Designing a nanobody against an Endozoicomonas DUF29 protein

The target was a DUF29 domain-containing protein from Endozoicomonas, or possibly one domain of it: MKDLYETDYYRWVEQQKEYLTNRQFDQLDVDNLIGEIDDMGSELDTLESRLTTLLLHLLKYDYQVRILNPILPEPYNCRDWMATIDRTRIAIRKLLKKRPHLKSMLNISMNEAYPDGKLLAIKEMNRYVMKHQQLDEHSFPEICPWTFDQVMEEDWLPSSY

The starting binder was a nanobody (VHH) of 121 residues: QVQLVESGGGLVQAGDSLRLSCAASGLTISTYYLGWFRQAPGREREFVASIDVDGSRTYGTDSVKGRFAISRDNAKNTMYLQMNSLKPEDTAVYYCAAVVLEADGNIKLYWGQGTQVTVSS

Co-folded model of the target and the binder:
């Protein structure tokens, strides 16, 4: 009987909400409430990190296929980047299945992830394309050009041929 | 020191023709793959046409096939884009590009500054 949190999580949630509503603060399960708040923050950070990786690779793929491959004699097939995109989509789907409440944070998480994804895409492409007119902030859109639904669509890849 | 300079852009009517030129200095285009790209307001830069080092093959995106032709004149160190049957949808800044793969696997890619093409209906 020590820990309703572990035996019936749903009932524990309603109980803590009742205690807060009735200002019964001495009854609160403070340690587990703090743990839940920490878990929420950690899960948001994980979502943003996964989206950063996803957007990074979608931006690199788009630049490679739209800009570099059409003019190159031997186009890069992007196989490794496509594999990372697939694995990252799976990881995001698993996270959202486990924590459905994160679905209300998708637009915010995309907006937070895109600037870092863009910065990393610029840096990583510049390691590949050196010494000349390198990529900068103007090489990719200032605002994410894709919605969450687009980037998570199975087998979707940006291509503007 | 390397410079690609586009010229020949302007304002034209739908159905008109334009010829864009891209003059290179500081590099010799004869060893380069050459291409044209365009960027309309609010859109990503997109591929238009490219030509192989020896001119044996040219490539063009579907929306311009049959209307645009890329060519190179290595003696003048210049590439061209002949644009026929222009449509308002062709309105964009047009960029020339030159690329070579170096023996160490690095890519040298050069862009021009761009030339505006505006097609009114």
């Amino acid at each position: 009987m020590k820990d309703l949190y572990e035996t019936d999580y749903y009932r524990w949630v309603e109980q803590q909400k009742e205690y807060l509503t009735n200002r019964q603060f001495d009854q609160l399960d403070v340690d587990n409430l703090i743990g839940e708040i920490d878990d929420m923050g950690s899960e948001l950070d994980t979502l943003e990190s996964r989206l950063t990786t996803l957007l990074l690779h979608l931006l690199k793929y788009d630049y490679q296929v739209r800009i570099l491959n059409p003019i190159l004699p031997e186009p890069y097939n992007c196989r490794d980047w496509m594999a990372t995109i697939d694995r990252t989509r799976i990881a995001i789907r698993k996270l959202l299945k486990k924590r459905p409440h994160l679905k209300s944070m998708l637009n915010i998480s995309m907006n937070e992830a895109y600037p870092d994804g863009k910065l990393l895409a610029i840096k990583e492409m510049n390691r590949y394309v050196m010494k000349h007119q390198q990529l900068d902030e103007h090489s990719f859109p200032e605002i994410c050009p894709w919605t969450f639904d687009q980037v998570m669509e199975e087998d979707w890849l940006p291509s503007s041929y | 020191q390397v410079q690609l300079v586009e010229s020949g852009g302007g304002l034209v009517q739908a159905g008109d023709s334009l010829r864009l030129s891209c003059a290179a200095s500081g590099l010799t285009i004869s060893t380069y793959y050459l291409g044209w790209f365009r960027q309309a307001p609010g859109r990503e830069r997109e591929f238009v046409a490219s030509i192989d080092v020896d001119g044996s093959r040219t490539y063009g995106t579907d929306s311009v096939k049959g209307r645009f032709a890329i060519s190179r004149d290595n003696a003048k160190n210049t590439m061209y884009l002949q644009m026929n049957s222009l449509k308002p949808e062709d309105t964009a800044v047009y960029y020339c590009a030159a690329v070579v793969l170096e023996a160490d696997g690095n890519i040298k890619l050069y862009w021009g500054q761009g030339t505006q093409v505006t097609v009114s209906s």

Residues are numbered sequentially along each chain, not by an antibody scheme. Every structure and effect on binding described here came from computational prediction, and none was measured.

The site had two parts. One was a largely helical stretch of the target that included Arg66, Ile67, Pro70, Ile71, Leu72 and Pro73. The other ran from Arg127 to Gln133, where a helix gave way to a loop. The binder's framework, CDR1 and CDR2 lay mainly against the first part, while CDR3 reached both. Each mutant was built on the best design so far, called the baseline, and compared with it.

1. L109P changed the binder's Leu109, a CDR3 residue that grazed the target's Tyr63, Leu68, Val129 and Gln133. The mutant was predicted to be a worse binder than the baseline and was set aside. It had no reliable modelled pose, so its contacts were unknown. Proline restricts the backbone and removes an amide hydrogen, and it may also have been a poor substitute for leucine's nonpolar reach.

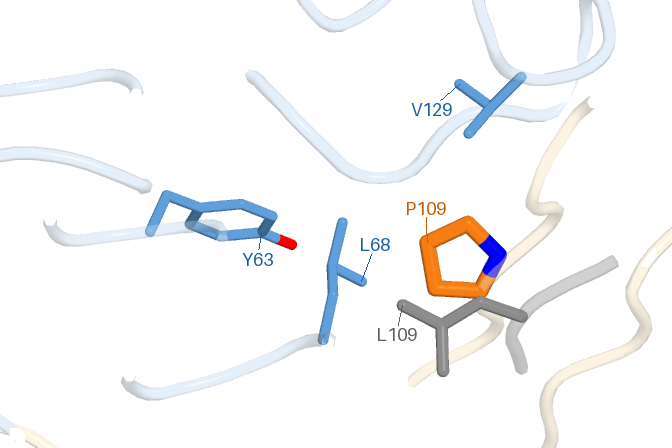
L109P is shown near the target's Tyr63, Leu68 and Val129, with the old side chain in gray, the new one in orange and target residues in blue. The close-ups each come from a single predicted structure, whose polar contacts are dashed; the text counts only contacts that most of the models share.

2. A97I enlarged Ala97, at the base of the binder's CDR3, which lightly touched the target's Ile71. Judged against the baseline, it made about no difference to predicted binding and was not kept. The mutant could not be placed with confidence, leaving no evidence that the extra nonpolar bulk found anything useful to do.

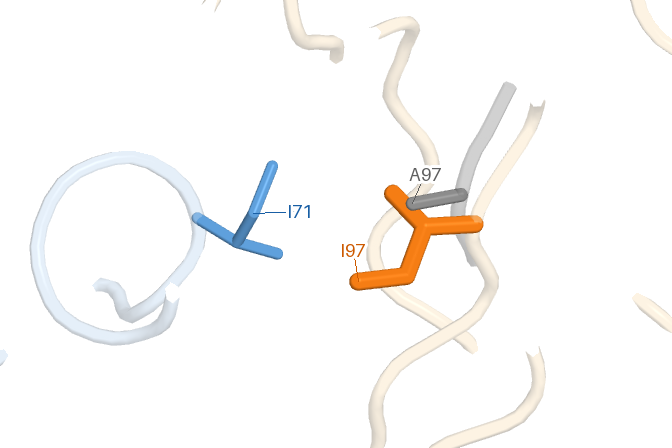
A97I is shown beside the target's Ile71.

3. I107T replaced Ile107 in the binder's CDR3, which packed against the target's Leu72. Predicted engagement with the target faded, and isoleucine stayed. No dependable pose emerged. Threonine is branched like isoleucine but shorter and more polar, so it probably made a poorer partner for a leucine.

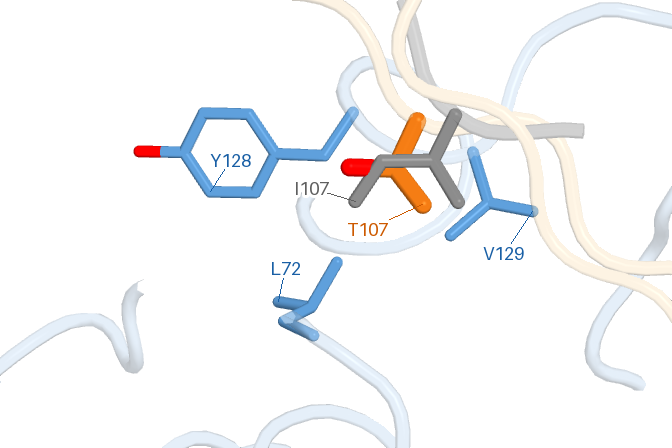
I107T is shown with the target's Leu72, Tyr128 and Val129.

4. K108S shortened the binder's Lys108, a CDR3 residue with no consistent target contact. In the prediction, this mutant looked like a better binder, and it became the baseline. Ser108 only brushed the target's Lys131, which hardly explained the gain. Removing a long, positively charged side chain near another lysine may have eased crowding or repulsion.

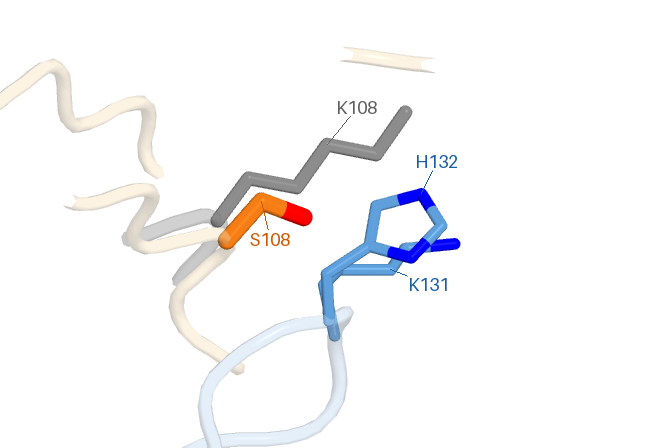
K108S is shown near the target's Lys131 and His132.

5. Y110T altered Tyr110 in the binder's CDR3, whose side chain rested on the target's His132. The computed association was about on par with the baseline, so the mutation was not carried forward. Thr110 made only glancing contact with the target's His132 and Gln133, suggesting that the aromatic packing contributed little.

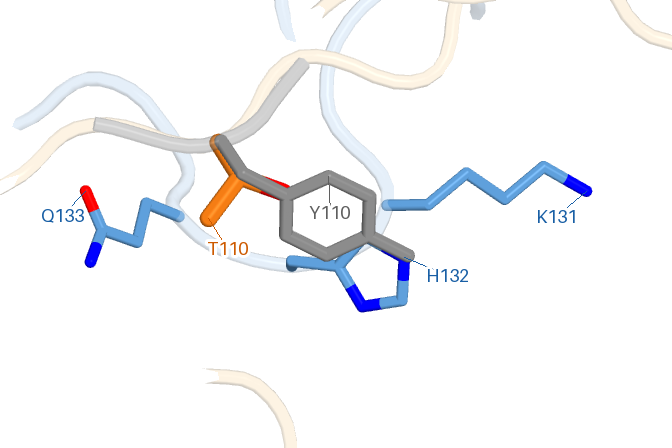
Y110T is shown with the target's Lys131, His132 and Gln133.

6. V99A, V100T and N106K changed the binder's CDR3 together. Val99 had packed against the target's Ile71, Val100 had no stable contact, and Asn106 had skimmed the target's Arg127 and Tyr128. Computationally, the mutant bound favorably compared with the baseline, and all three mutations were kept. Ala99 still packed against Ile71, Thr100 lightly met the target's Leu72, and Lys106 lay against the target's Tyr128 and Met130. The binder's Glu102 also gained packing on Met130 and its Ile107 on the target's Leu68, although its Trp111 lost a backbone hydrogen bond to the target's Gln133. The loop may have settled more closely onto the target, but no single mutation could be credited.

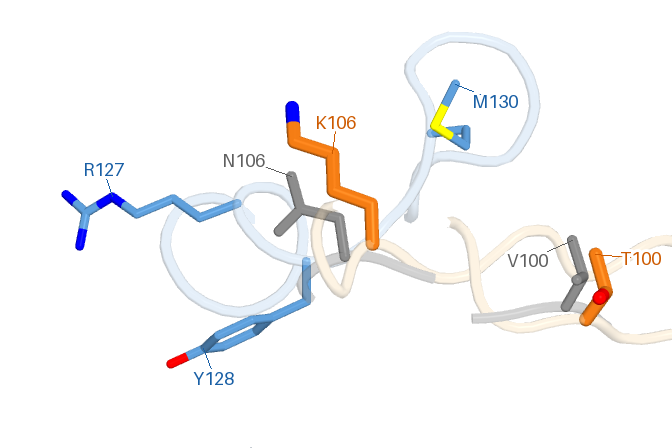
N106K and V100T are shown with the target's Arg127, Tyr128 and Met130.

7. L109D put a negative charge at the binder's Leu109, which now loosely touched the target's Tyr63, Ile67, Leu68 and Gln133. The mutant was predicted to be a far worse binder and was discarded. Its pose was uncertain. A carboxylate among these mostly nonpolar neighbors would probably give up water without finding a compensating partner.

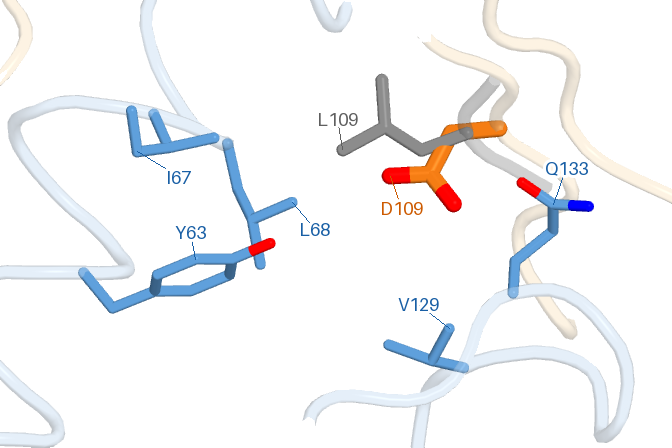
L109D, laid onto the baseline's pose, is shown with the target's Tyr63, Ile67, Leu68, Val129 and Gln133.

8. L109Y exchanged the same leucine, with the same light contacts, for an aromatic residue. Against the baseline, it greatly diminished predicted binding, and leucine was retained. Again there was no trustworthy pose. Tyrosine offers ample nonpolar surface, so its size, flat shape or hydroxyl group was the likelier problem.

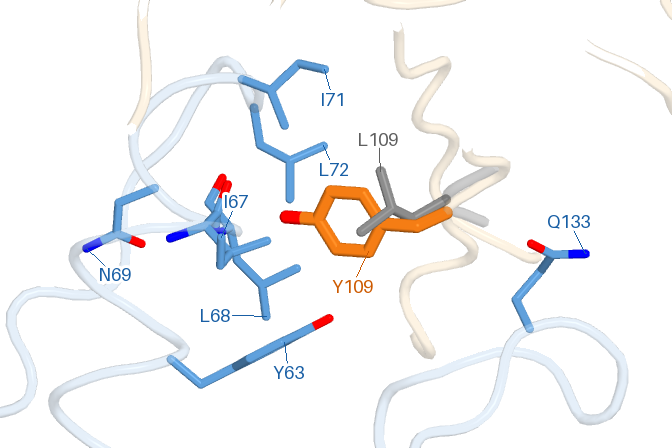
L109Y, laid onto the baseline's pose, is shown with nearby target residues including Tyr63, Ile67, Leu68 and Ile71.

9. Y110L replaced the binder's Tyr110, which in this baseline hydrogen-bonded to the target's His132 and packed against both His132 and Gln133. Modelled engagement remained about steady, and the baseline stood. Leu110 kept only the packing on Gln133. Together with the threonine mutant, this suggested that neither the ring nor its hydrogen bond was essential.

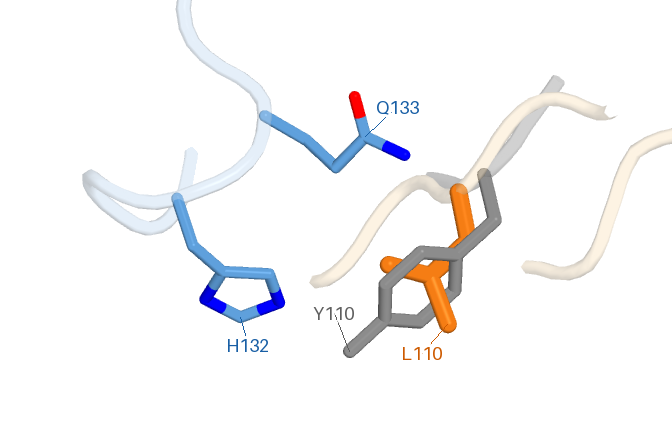
Y110L is shown beside the target's His132 and Gln133.

10. S108Y placed a large ring at the binder's Ser108, which had been in slight contact with the target's Met130. The model made this look like a worse binder, so serine stayed. Tyr108 packed against Met130, and the binder's Lys106 gained a hydrogen bond to the backbone of the target's Arg127. However, the binder lost the packing of Glu102 on Met130, that of Lys106 on the target's Tyr128, and the hydrogen bond from Tyr110 to the target's His132. The ring seemed to win its contact by displacing its neighbors.

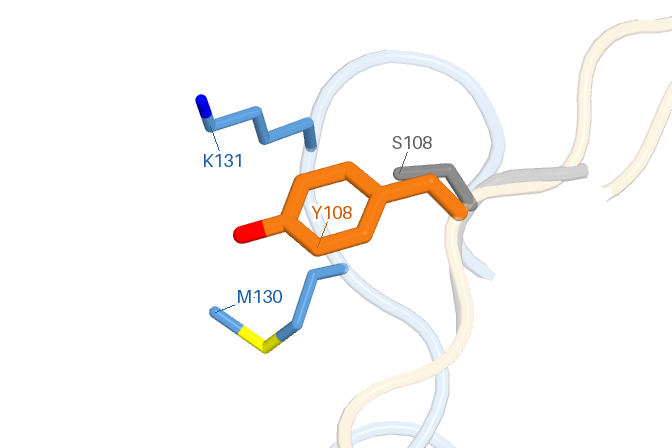
S108Y is shown with the target's Met130 and Lys131.

11. Y33E changed Tyr33 in the binder's CDR1, which sat against the target's Ile71 and Pro73. The predicted association was roughly level with the baseline, and the mutation was not adopted. Glu33 packed against the same residues, perhaps using its methylene groups while the charge stayed in water. Elsewhere, the binder's Ser108 gained a hydrogen bond to the target's His132, and its Tyr110 lost packing on the target's Gln133.

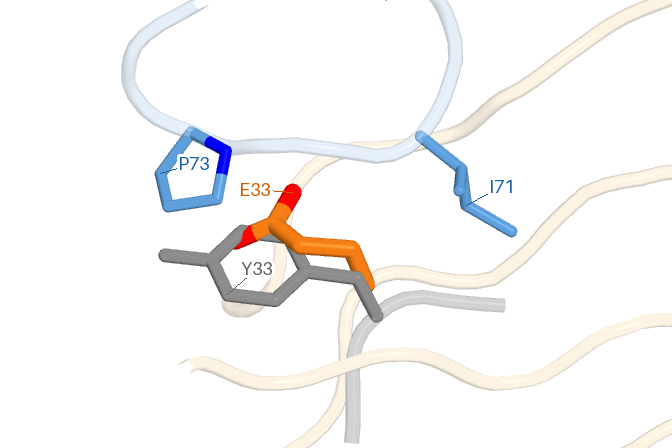
Y33E is shown against the target's Ile71 and Pro73.

12. L101V trimmed Leu101 in the binder's CDR3, which packed against the target's Leu72. In the computation, the mutant bound more favorably and became the new baseline. Val101 itself only grazed Leu72, but the loop's contacts were rearranged. The binder's Glu102 moved from the target's Met130 to Lys131, its Asp104 formed a salt bridge with that lysine, and its Lys106 hydrogen-bonded to the backbone of the target's Arg127. The backbone hydrogen bonds of the binder's Ile107 shifted from the target's Tyr128 and Met130 to Val129 and Lys131. The smaller side chain probably let CDR3 slide into a better alignment with this segment.

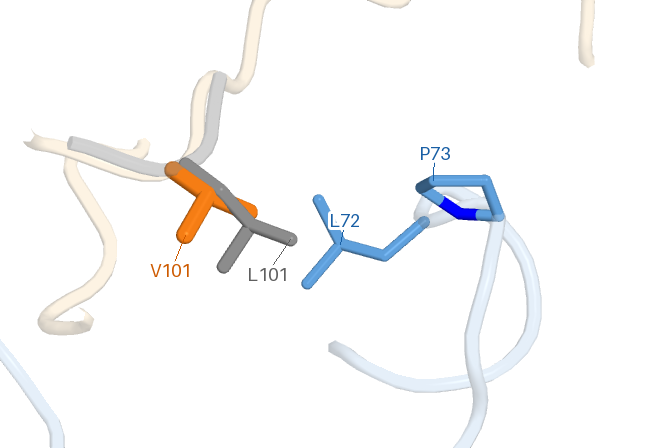
L101V is shown near the target's Leu72 and Pro73.

13. L109Y was tried on this new baseline, where the binder's Leu109 lightly touched the target's Tyr63, Ile67, Leu68, Ile71, Met130, His132 and Gln133. The mutant was predicted to be a much worse binder and was dropped. Tyr109 packed against Ile67, Leu68 and Ile71, hydrogen-bonded to the backbone of Ile67, and made a backbone hydrogen bond with Gln133. Yet the binder's Glu102 and Asp104 lost their hold on the target's Lys131, and its Lys106 lost the bond to the target's Arg127. The ring apparently fitted only at the expense of the rest of the loop.

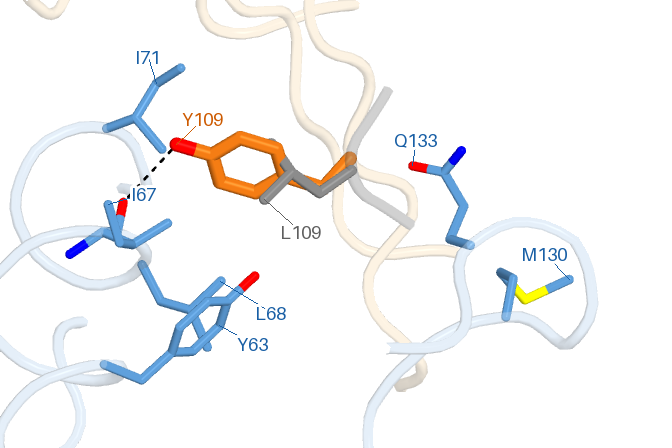
L109Y is shown among the target's Tyr63, Ile67, Leu68, Ile71, Met130 and Gln133.

14. S108K restored the original lysine in place of the binder's Ser108, which now nestled against the target's His132. Judged against the baseline, it sharply reduced predicted binding and was not kept. Lys108 packed against the target's Met130, and the binder's Ile107 returned to backbone pairing with the target's Tyr128 and Met130. The binder's Glu102 and Asp104 lost contact with the target's Lys131, as did its Lys106 with the target's Val129. Since both lysine and tyrosine fared worse than serine here, bulk was a more general explanation than charge.

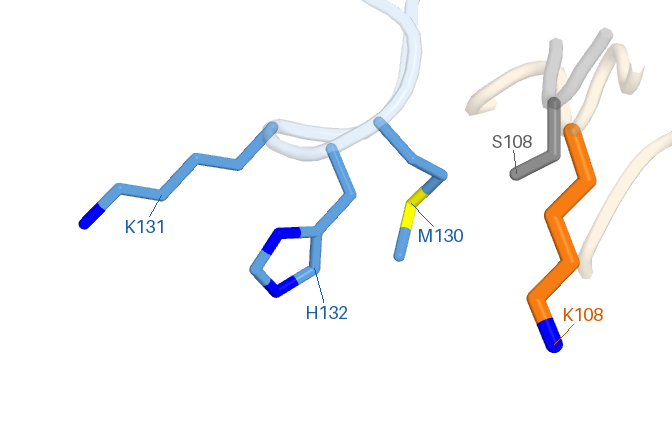
S108K is shown with the target's Met130, Lys131 and His132.

15. A97F introduced a ring at the binder's Ala97, still in faint contact with the target's Ile71. Predicted engagement fell steeply, and alanine remained. Phe97 packed against Ile71, as did the binder's Leu109, but its Tyr33 lost that contact and its Ser50 lost a hydrogen bond to the backbone of the target's Pro70. In CDR3, Glu102 left the target's Lys131, and Ile107 again paired with the target's Tyr128 and Met130. Isoleucine had been tolerated on an earlier baseline, so the larger, rigid ring may have exceeded the available room.

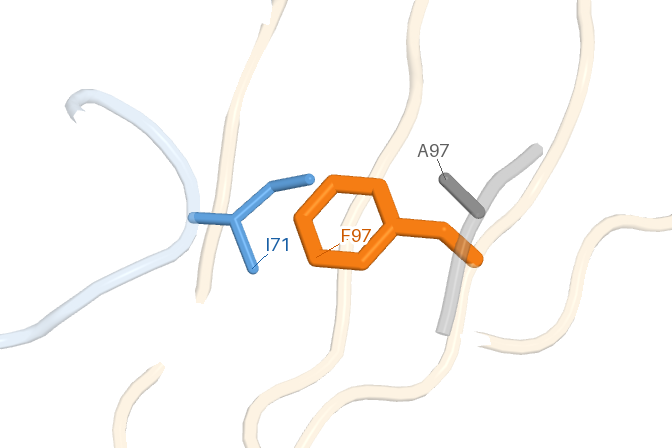
A97F is shown beside the target's Ile71.

The best design overall was mutant 12, which carried V99A, V100T, L101V, N106K and K108S. It was predicted to bind far better than the starting nanobody, with a confidently modelled interface.

Its sequence was: QVQLVESGGGLVQAGDSLRLSCAASGLTISTYYLGWFRQAPGREREFVASIDVDGSRTYGTDSVKGRFAISRDNAKNTMYLQMNSLKPEDTAVYYCAAATVEADGKISLYWGQGTQVTVSS

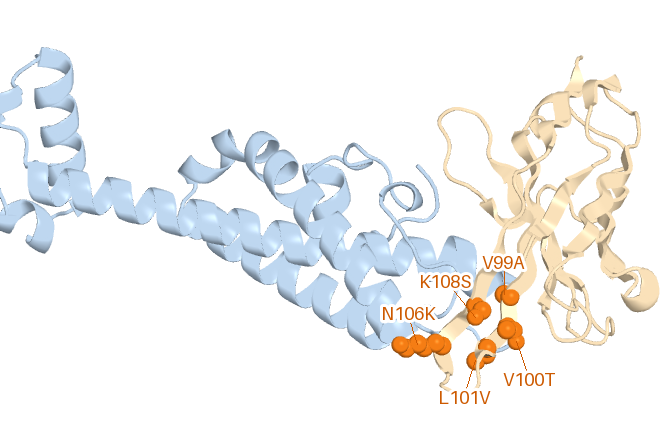
The final complex is shown with the target in pale blue, the binder in pale orange and the side chains that differ from the start as orange spheres.

On the target's helical stretch, the predictions favored a broad, mostly nonpolar cover. The binder's Phe37, Phe47, Ala99 and Trp111 lay over the target's Ile67, Pro70 and Ile71. The binder's Glu44 formed a salt bridge with the target's Arg66, while its Arg45 and Ser50 added hydrogen bonds to Arg66 and Pro70, respectively. Of these binder positions, only 99 was varied, so the others' importance was inferred from the structure alone.

Along the target's Arg127 to Gln133 segment, the predictions favored a CDR3 that paired its backbone with Val129 and Lys131, offered Lys131 the acidic Asp104 and Glu102, and laid Lys106 alongside. That arrangement went with a compact valine at binder position 101, a small serine at 108, and aliphatic side chains at 107 and 109, where isoleucine and leucine were preferred. Positions 33 and 110 tolerated the substitutions tried. The changes to avoid were threonine at 107, bulk at 108, proline, aspartate or tyrosine at 109, and phenylalanine at 97. Larger side chains repeatedly gained contacts of their own while costing the loop others, and predicted binding suffered.